# Mutating a minibinder against a Planctomycetota carrier domain-containing protein

The target is a carrier domain-containing protein from a Planctomycetota bacterium.

Target sequence: MVDRKKIWDGVAEYLVGETDLDKSISEISDSTDIKKDLEFDSLQLATMVLDLEEDYEIDIADEITSLVTVGDVVDLIVKLKEDS

Starting binder sequence: QRYPYARRLSDGNARILIRRLDPTGNVLNIYLEGASRAQAERLAAALARELGLRVALRLRREGGREHAVLAVASRDDNAPIDIDRILRIDALQ

Here is the predicted structure of the unmutated complex.
Amino acid sequence: MVDRKKIWDGVAEYLVGETDLDKSISEISDSTDIKKDLEFDSLQLATMVLDLEEDYEIDIADEITSLVTVGDVVDLIVKLKEDS
Amino acid sequence: QRYPYARRLSDGNARILIRRLDPTGNVLNIYLEGASRAQAERLAAALARELGLRVALRLRREGGREHAVLAVASRDDNAPIDIDRILRIDALQ
Repeated sequence: MVDRKKIWDGVAEYLVGETDLDKSISEISDSTDIKKDLEFDSLQLATMVLDLEEDYEIDIADEITSLVTVGDVVDLIVKLKEDS
Repeated sequence: QRYPYARRLSDGNARILIRRLDPTGNVLNIYLEGASRAQAERLAAALARELGLRVALRLRREGGREHAVLAVASRDDNAPIDIDRILRIDALQ
């Protein structure tokens, strides 16, 4: 059984830790834009792919350009964990 | 294929696997399977110093054996990375 809230908490914590901005988890929502709101650049996005693939044992590299918001990332991880 | 660029390193037990992450070719991931920490750090430094690339290195542990994963981006987001030059870097020898 896949717990979306647990995955969301882990992803949000990761993103807050990686952004150069002074953000708290309470400022993050499903609609938070990773590039525009958290100011991730190309290297940070590539690094996120590596870290999430390791943490969740998934393959998401082909989907990097479709991962716009926090919700997009969480939904993809949930989908892949449910399919496994 | 997920890692279409692959080469065995000279020690026979290690491989470098490379994948582009975007259609412009300016962002990629590198997986160093079976490589030592020293090999991974030398590659990361060579990518930055010799090729002018931006690199994030992650050292992982699996079954007591270390491996390395790198995120790599060109300094100019519109400049594709030359994977053949990466595969020829002396730091992998």

None of these binders has been made or tested, so every structure and outcome is computed rather than measured.

## A71I

Is A71I a favourable change for binding the target?

Prediction: Yes, it is favourable. On the binder's fifth strand, Ala71 rests against the target's helical Ala46 and Thr47. Isoleucine trades Thr47 for Leu43 and Leu50, plausibly covering more hydrophobic surface. Binder Arg58 and Arg60 also settle against Leu50, and binder Asp77 gains a hydrogen bond to target Ser42. A71I is carried forward.

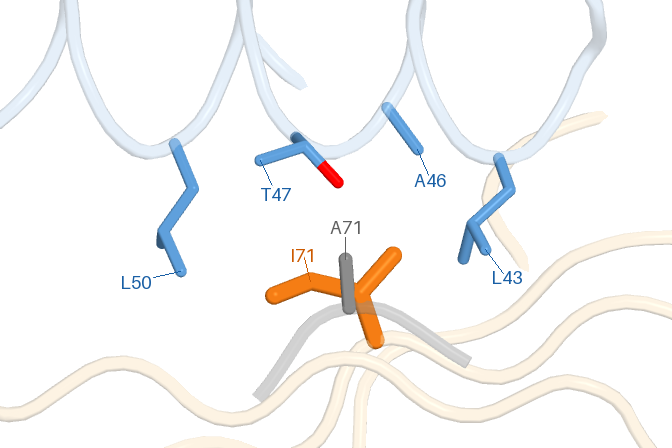
A71I beside target Leu43, Ala46, Thr47 and Leu50, with the old side chain gray, the new one orange and target residues blue. Dashes in these pictures mark polar contacts in a single prediction; a bond that most other predictions lack is treated as absent in the text.

## N26T/L59H

If N26T/L59H is introduced, is binding expected to drop?

Prediction: No, it stays about level. The binder's loop residue Asn26 hydrogen-bonds to target Ser42, and its fourth-strand Leu59 grazes target Glu54. Neither replacement makes a lasting contact, suggesting these interactions are dispensable. The A71I design remains the best so far.

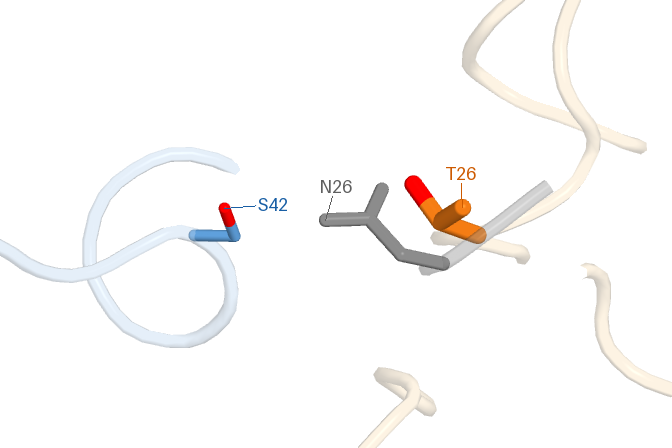
N26T near target Ser42.

## N29S/D77H

Does the N29S/D77H mutant outperform the best design so far at binding?

Prediction: No, it falls far behind and is dropped. Beforehand, the binder's third-strand Asn29 brushes target Leu50 and its loop Asp77 hydrogen-bonds to target Ser42. The mutant cannot be placed reliably on the target, and either mutation could be responsible.

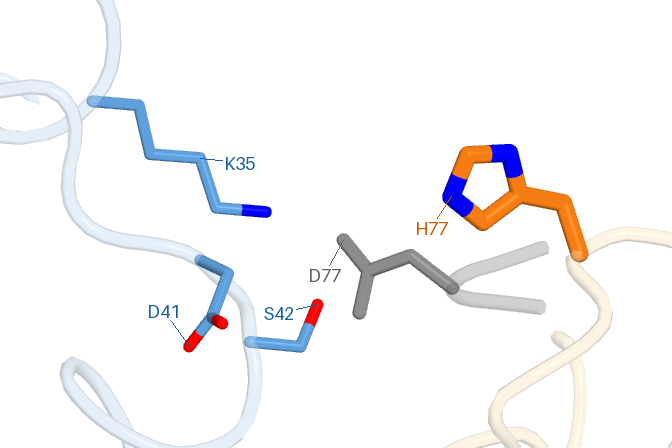
D77H near target Lys35, Asp41 and Ser42, with the mutant laid onto the earlier design's pose.

## Q1R

How does Q1R alter the interaction with the target?

Prediction: It leaves the strength essentially unaltered. Gln1, at the start of the binder's first strand, has no persistent contact. Arginine complements the charge of target Asp62 but only skims it, which probably adds little. The mutation is not kept.

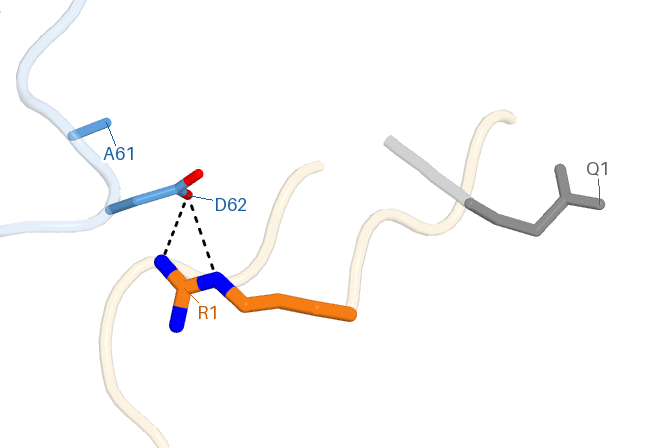
Q1R near target Ala61 and Asp62, with the old binder laid onto the new pose.

## A56G

Does the A56G mutant retain less affinity than the best design so far?

Prediction: Yes, much less, so alanine stays. Binder Ala56, on the fourth strand, lightly touches target Leu43 and Thr47, whereas glycine brushes only Leu43. Binder Arg19 also swaps its salt bridge with target Asp62 for one with Glu53. Glycine favours strands poorly, so a loosened sheet may matter more than the small lost contact.

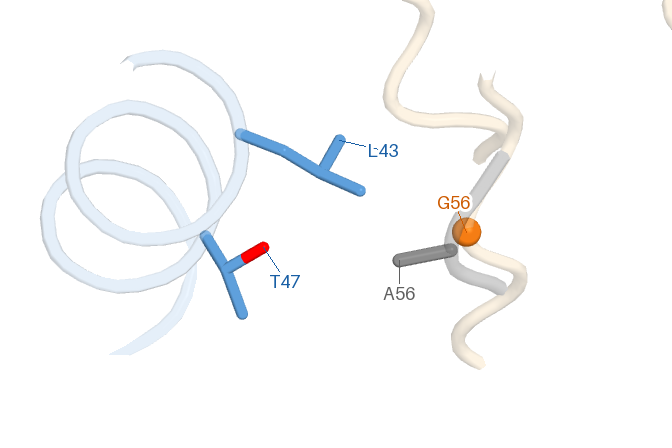
A56G beside target Leu43 and Thr47.

## R19L/R60Q

Should R19L/R60Q go forward for affinity maturation?

Prediction: No, it seems to undermine binding. The binder's second-strand Arg19 forms salt bridges with Asp59 and Asp62 in a target loop, which uncharged leucine cannot do. Binder Arg20 takes them over, but binder Leu21 loses target Ile64. On the fourth strand, Gln60 keeps arginine's contact with target Leu50 and adds Glu54. Losing Arg19 is a plausible cause, though it is not isolated.

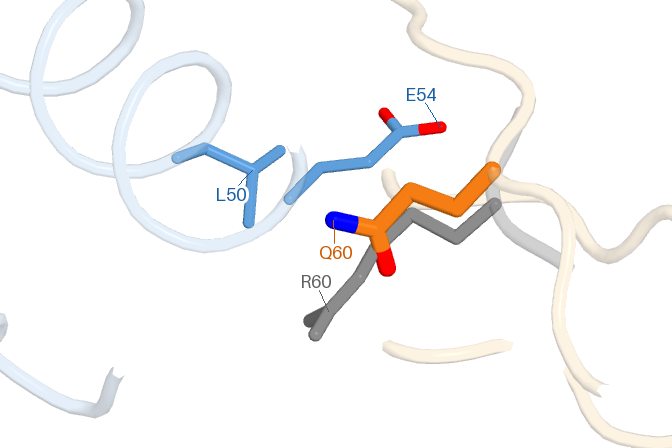
R60Q beside target Leu50 and Glu54.

## L21M/D77N

Would L21M/D77N be favourable for binding?

Prediction: No, it is strongly unfavourable and is discarded. The binder's loop residue Leu21 nestles against target Ala46 and Ile64, while methionine contacts Ala61 instead. Asn77 loses aspartate's hydrogen bond to target Ser42. New contacts from binder Pro23 to target Thr65 and binder Val27 to Ser42 apparently cannot compensate.

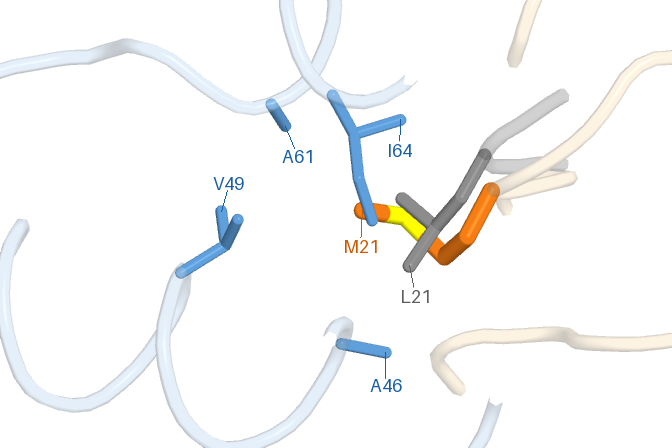
L21M among target Ala46, Val49, Ala61 and Ile64.

## R2I/I71A

Assuming R2I/I71A is introduced, does modelled binding drop?

Prediction: No, it rises. On the binder's first strand, Ile2 gives up arginine's salt bridge to target Asp59 and just grazes Asp62. Restored Ala71 keeps target Ala46 but loses Leu43 and Leu50, and binder Arg60 also leaves Leu50. Meanwhile, binder Arg19, Val27 and Arg58 gain contacts with target Ala61, Ser42 and Thr47, respectively.

The binder may sit better overall, but the mutated residues' own contacts do not explain the gain. This mutant becomes the best design so far.

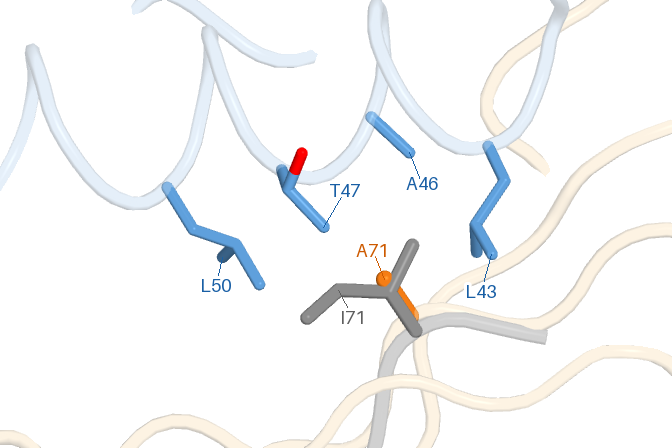
I71A beside target Leu43, Ala46, Thr47 and Leu50.

## A71W

Does A71W outperform the best design so far at binding?

Prediction: No, it underperforms badly and is set aside. Binder Ala71 lies against target Ala46, and with tryptophan there is no dependable bound arrangement. A gap that accepts alanine or isoleucine is probably too tight for the large ring system.

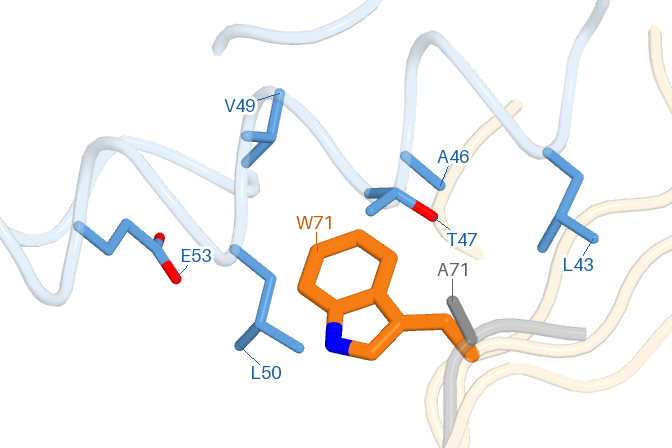
A71W near target Leu43, Ala46, Thr47, Val49, Leu50 and Glu53.

## Q1R alongside Ile2

What does Q1R do to the interaction now that Ile2 is its neighbour?

Prediction: The interaction is diminished, so Gln1 stays. Binder Arg1 forms a salt bridge to target Asp59 where glutamine has no stable contact, and binder Asn29 gains packing against target Leu50. These additions do not account for the decline.

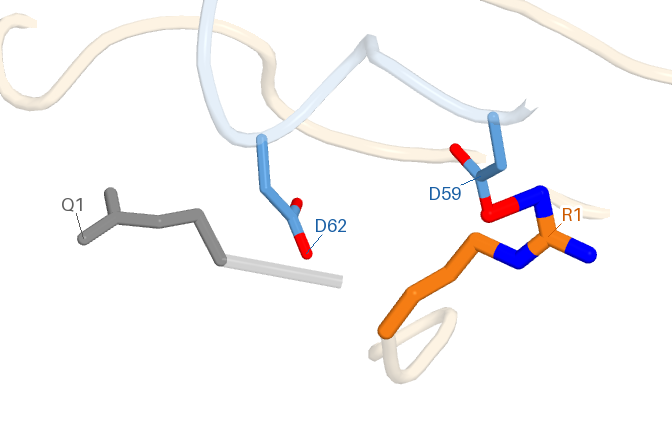
Q1R near target Asp59 and Asp62, with the old binder laid onto the new pose.

## R19Q/N26S

Does R19Q/N26S retain less affinity than the best design so far?

Prediction: No, it retains about the same. Binder Gln19 replaces arginine's salt bridges to target Asp59 and Asp62, and its packing on Ala61, with a hydrogen bond to Asp62. Binder residues 26, 27, 73 and 77 all lose target Ser42, while binder Asn29 gains target Leu50. The contacts leave this tolerance largely unexplained, and the mutant is not adopted.

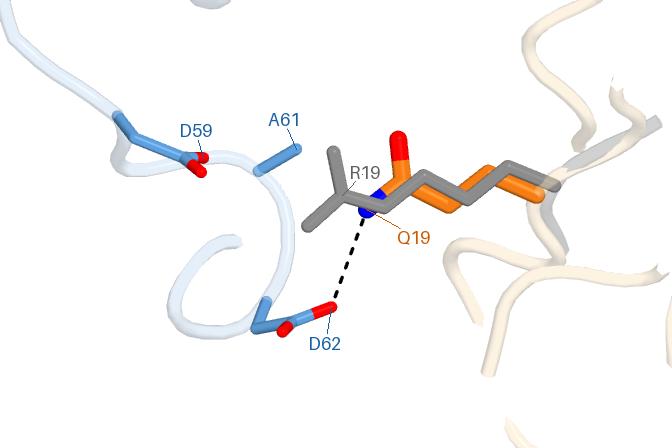
R19Q near target Asp59, Ala61 and Asp62.

## L21A/V55I

Should L21A/V55I be included in affinity maturation?

Prediction: No, it seems to undermine binding severely. Binder Leu21 fits against target Ala46, Ala61 and Ile64, but alanine only grazes the latter pair. Binder Arg19, Ala71 and Ala73 also lose contacts. Fourth-strand residue 55 brushes target Leu43 as either valine or isoleucine, so the underfilled hydrophobic patch at position 21 is the likelier cause.

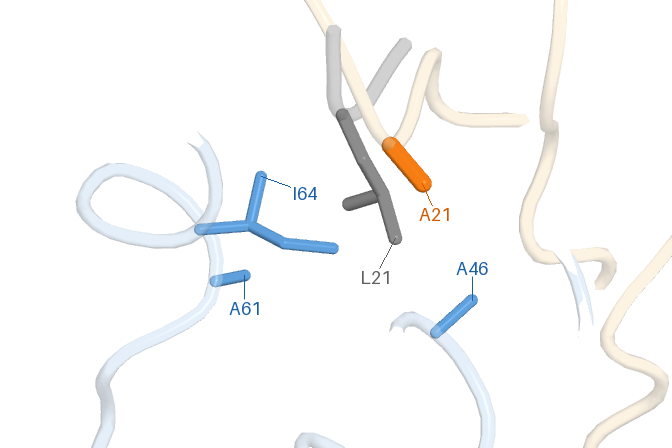
L21A among target Ala46, Ala61 and Ile64.

## V27L

Is V27L a favourable change for binding?

Prediction: No, it is highly unfavourable and is not kept. On the binder's third strand, Val27 lies against target Ser42. Leucine keeps that contact and adds target Ala46, while binder Asn29 gains target Leu50. The extra contacts offer no clear reason for so large a loss.

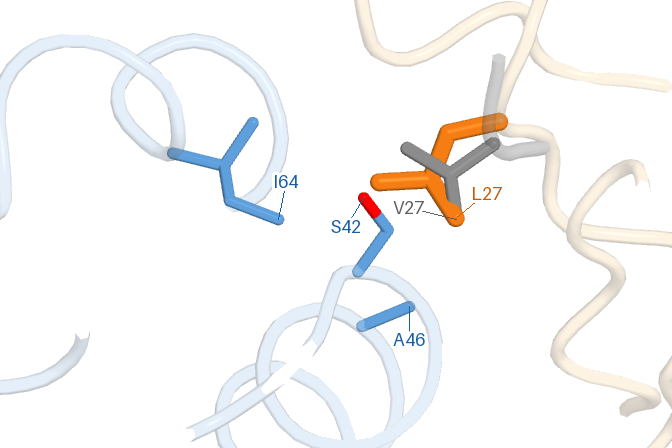
V27L near target Ser42, Ala46 and Ile64.

## N29H/R60Q

With N29H/R60Q in place, is binding expected to drop?

Prediction: No, it rises. Binder Asn29 only skims target Ala46 and Leu50, whereas histidine hydrogen-bonds to the Ala46 backbone and packs against Val49 and Leu50. Its ring seems suited to both jobs. Binder Gln60 exchanges arginine's salt bridges with target Glu53 and Glu54 for a hydrogen bond to the Leu50 backbone.

Neighbouring binder Arg61 now engages Glu54 through a salt bridge and a backbone hydrogen bond, although binder Val27 and Arg58 lose some packing. Both mutations are carried forward, with the credit undivided.

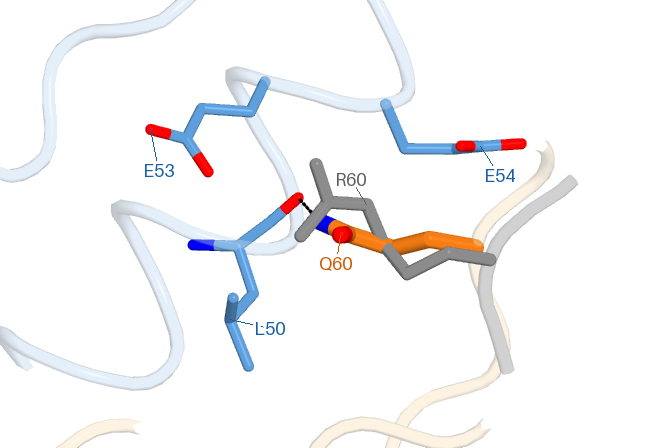
R60Q beside target Leu50, Glu53 and Glu54.

## R19Q/A91G

Does R19Q/A91G outperform the best design so far at binding?

Prediction: No, it underperforms and is dropped. Binder Gln19 again keeps only a hydrogen bond to target Asp62, losing arginine's salt bridges and Ala61 contact. Binder loop residue 91 makes no lasting contact in either form. Since R19Q is tolerated alongside N26S, either its cost depends on context or Gly91 acts indirectly.

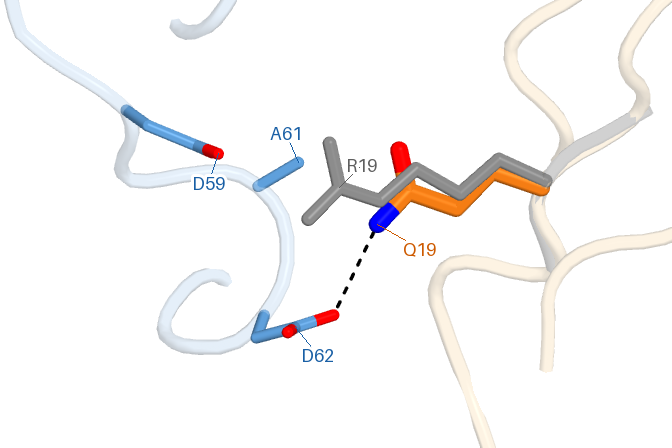
R19Q beside target Asp59, Ala61 and Asp62.

## L21E/R54Y

How does L21E/R54Y alter the interaction?

Prediction: It is greatly diminished, and the mutant is discarded. No convincing complex emerges. Binder Glu21 would bring negative charge to the hydrophobic patch of target Ala46, Ala61 and Ile64. On the binder's fourth strand, Arg54 packs against target Leu43 and forms a salt bridge with Asp41 that tyrosine cannot reproduce. Either mutation could be damaging.

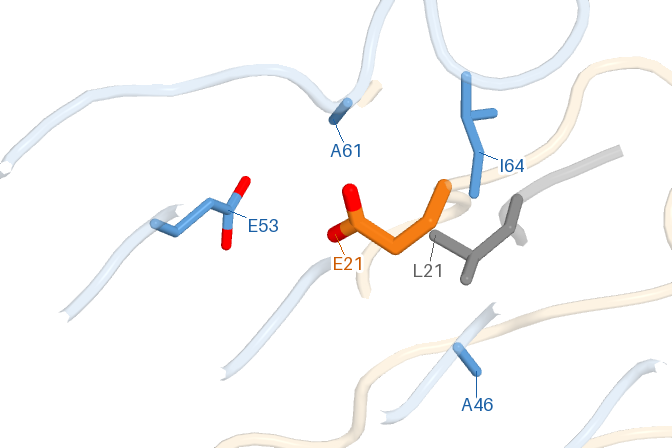
L21E near target Ala46, Glu53, Ala61 and Ile64.

## V27L alongside His29 and Gln60

Does V27L leave this binder with less affinity than the best design so far?

Prediction: No, affinity is about the same. Binder Val27 now only brushes target Ser42 and Ala46. Leucine packs against Ser42, while binder Arg61 loses its salt bridge to target Glu54. The earlier penalty is absent, suggesting it depends on the surrounding residues. Valine stays.

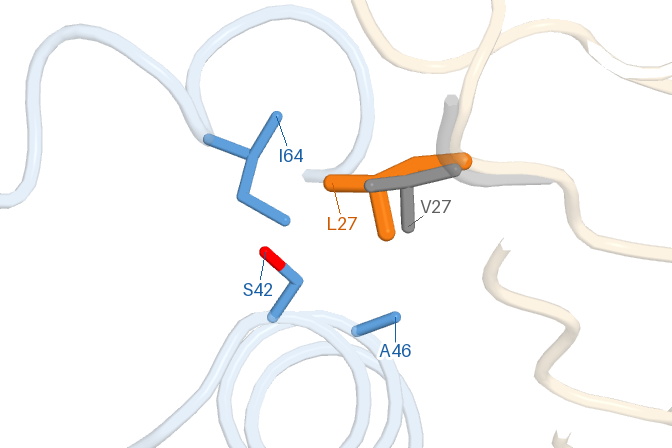
V27L beside target Ser42, Ala46 and Ile64.

## D77E

Should D77E go into affinity maturation?

Prediction: It is optional, as binding seems unaffected. Binder Glu77 keeps aspartate's charge but merely grazes target Ser42, so the original hydrogen bond appears inessential. Asp77 stays.

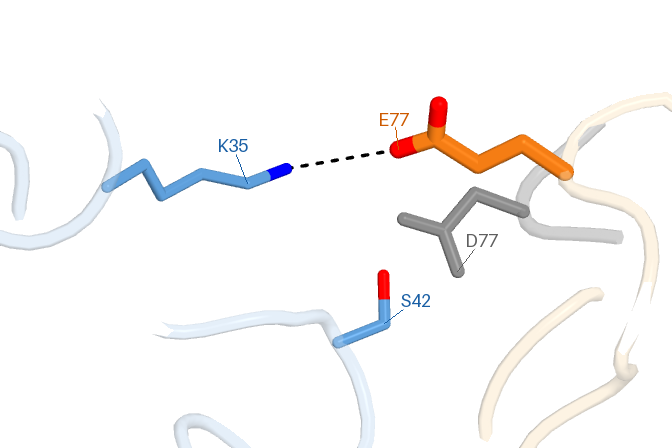
D77E near target Lys35 and Ser42.

## What the target wants from a binder

The best design overall carries R2I/N29H/R60Q and is predicted to bind far better than the starting binder, with a confidently modelled interface.

Final binder sequence: QIYPYARRLSDGNARILIRRLDPTGNVLHIYLEGASRAQAERLAAALARELGLRVALRLQREGGREHAVLAVASRDDNAPIDIDRILRIDALQ

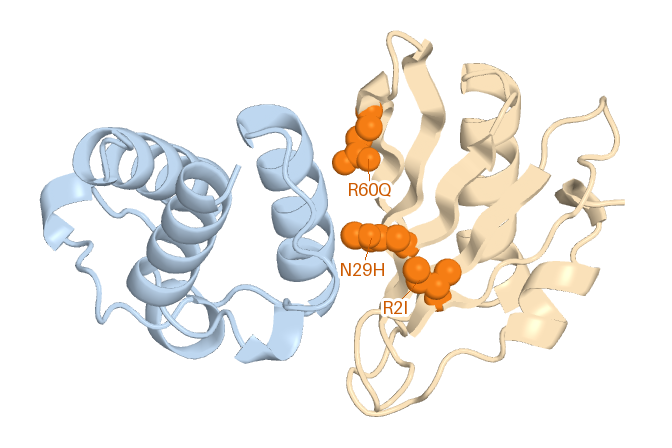
The final complex, with the target pale blue, the binder pale orange and side chains that differ from the start as orange spheres.

The predictions favour a close hydrophobic fit, with binder Leu21 against target Ala46, Ala61 and Ile64, and binder Val69, Ala71 and Ala73 along the target helix from Ser42 to Leu50. Position 71 accepts alanine or isoleucine, and position 56 prefers alanine to glycine. Binder His29 and Gln60, favoured as a pair, add hydrogen bonds to the target's backbone.

Around this centre, the favoured design meets acidic target residues with binder arginines: Arg19 with Asp59 and Asp62, Arg54 with Asp41, Arg58 with Asp51, and Arg61 with Glu54. An extra salt bridge is no guarantee of improvement, as Q1R shows.

The predictions argue against tryptophan at binder position 71, glycine at 56 and, depending on context, leucine at 27. Every mutant that replaces Leu21 or removes the negative charge at 77 also fares much worse, although each carries a second mutation that may share the blame.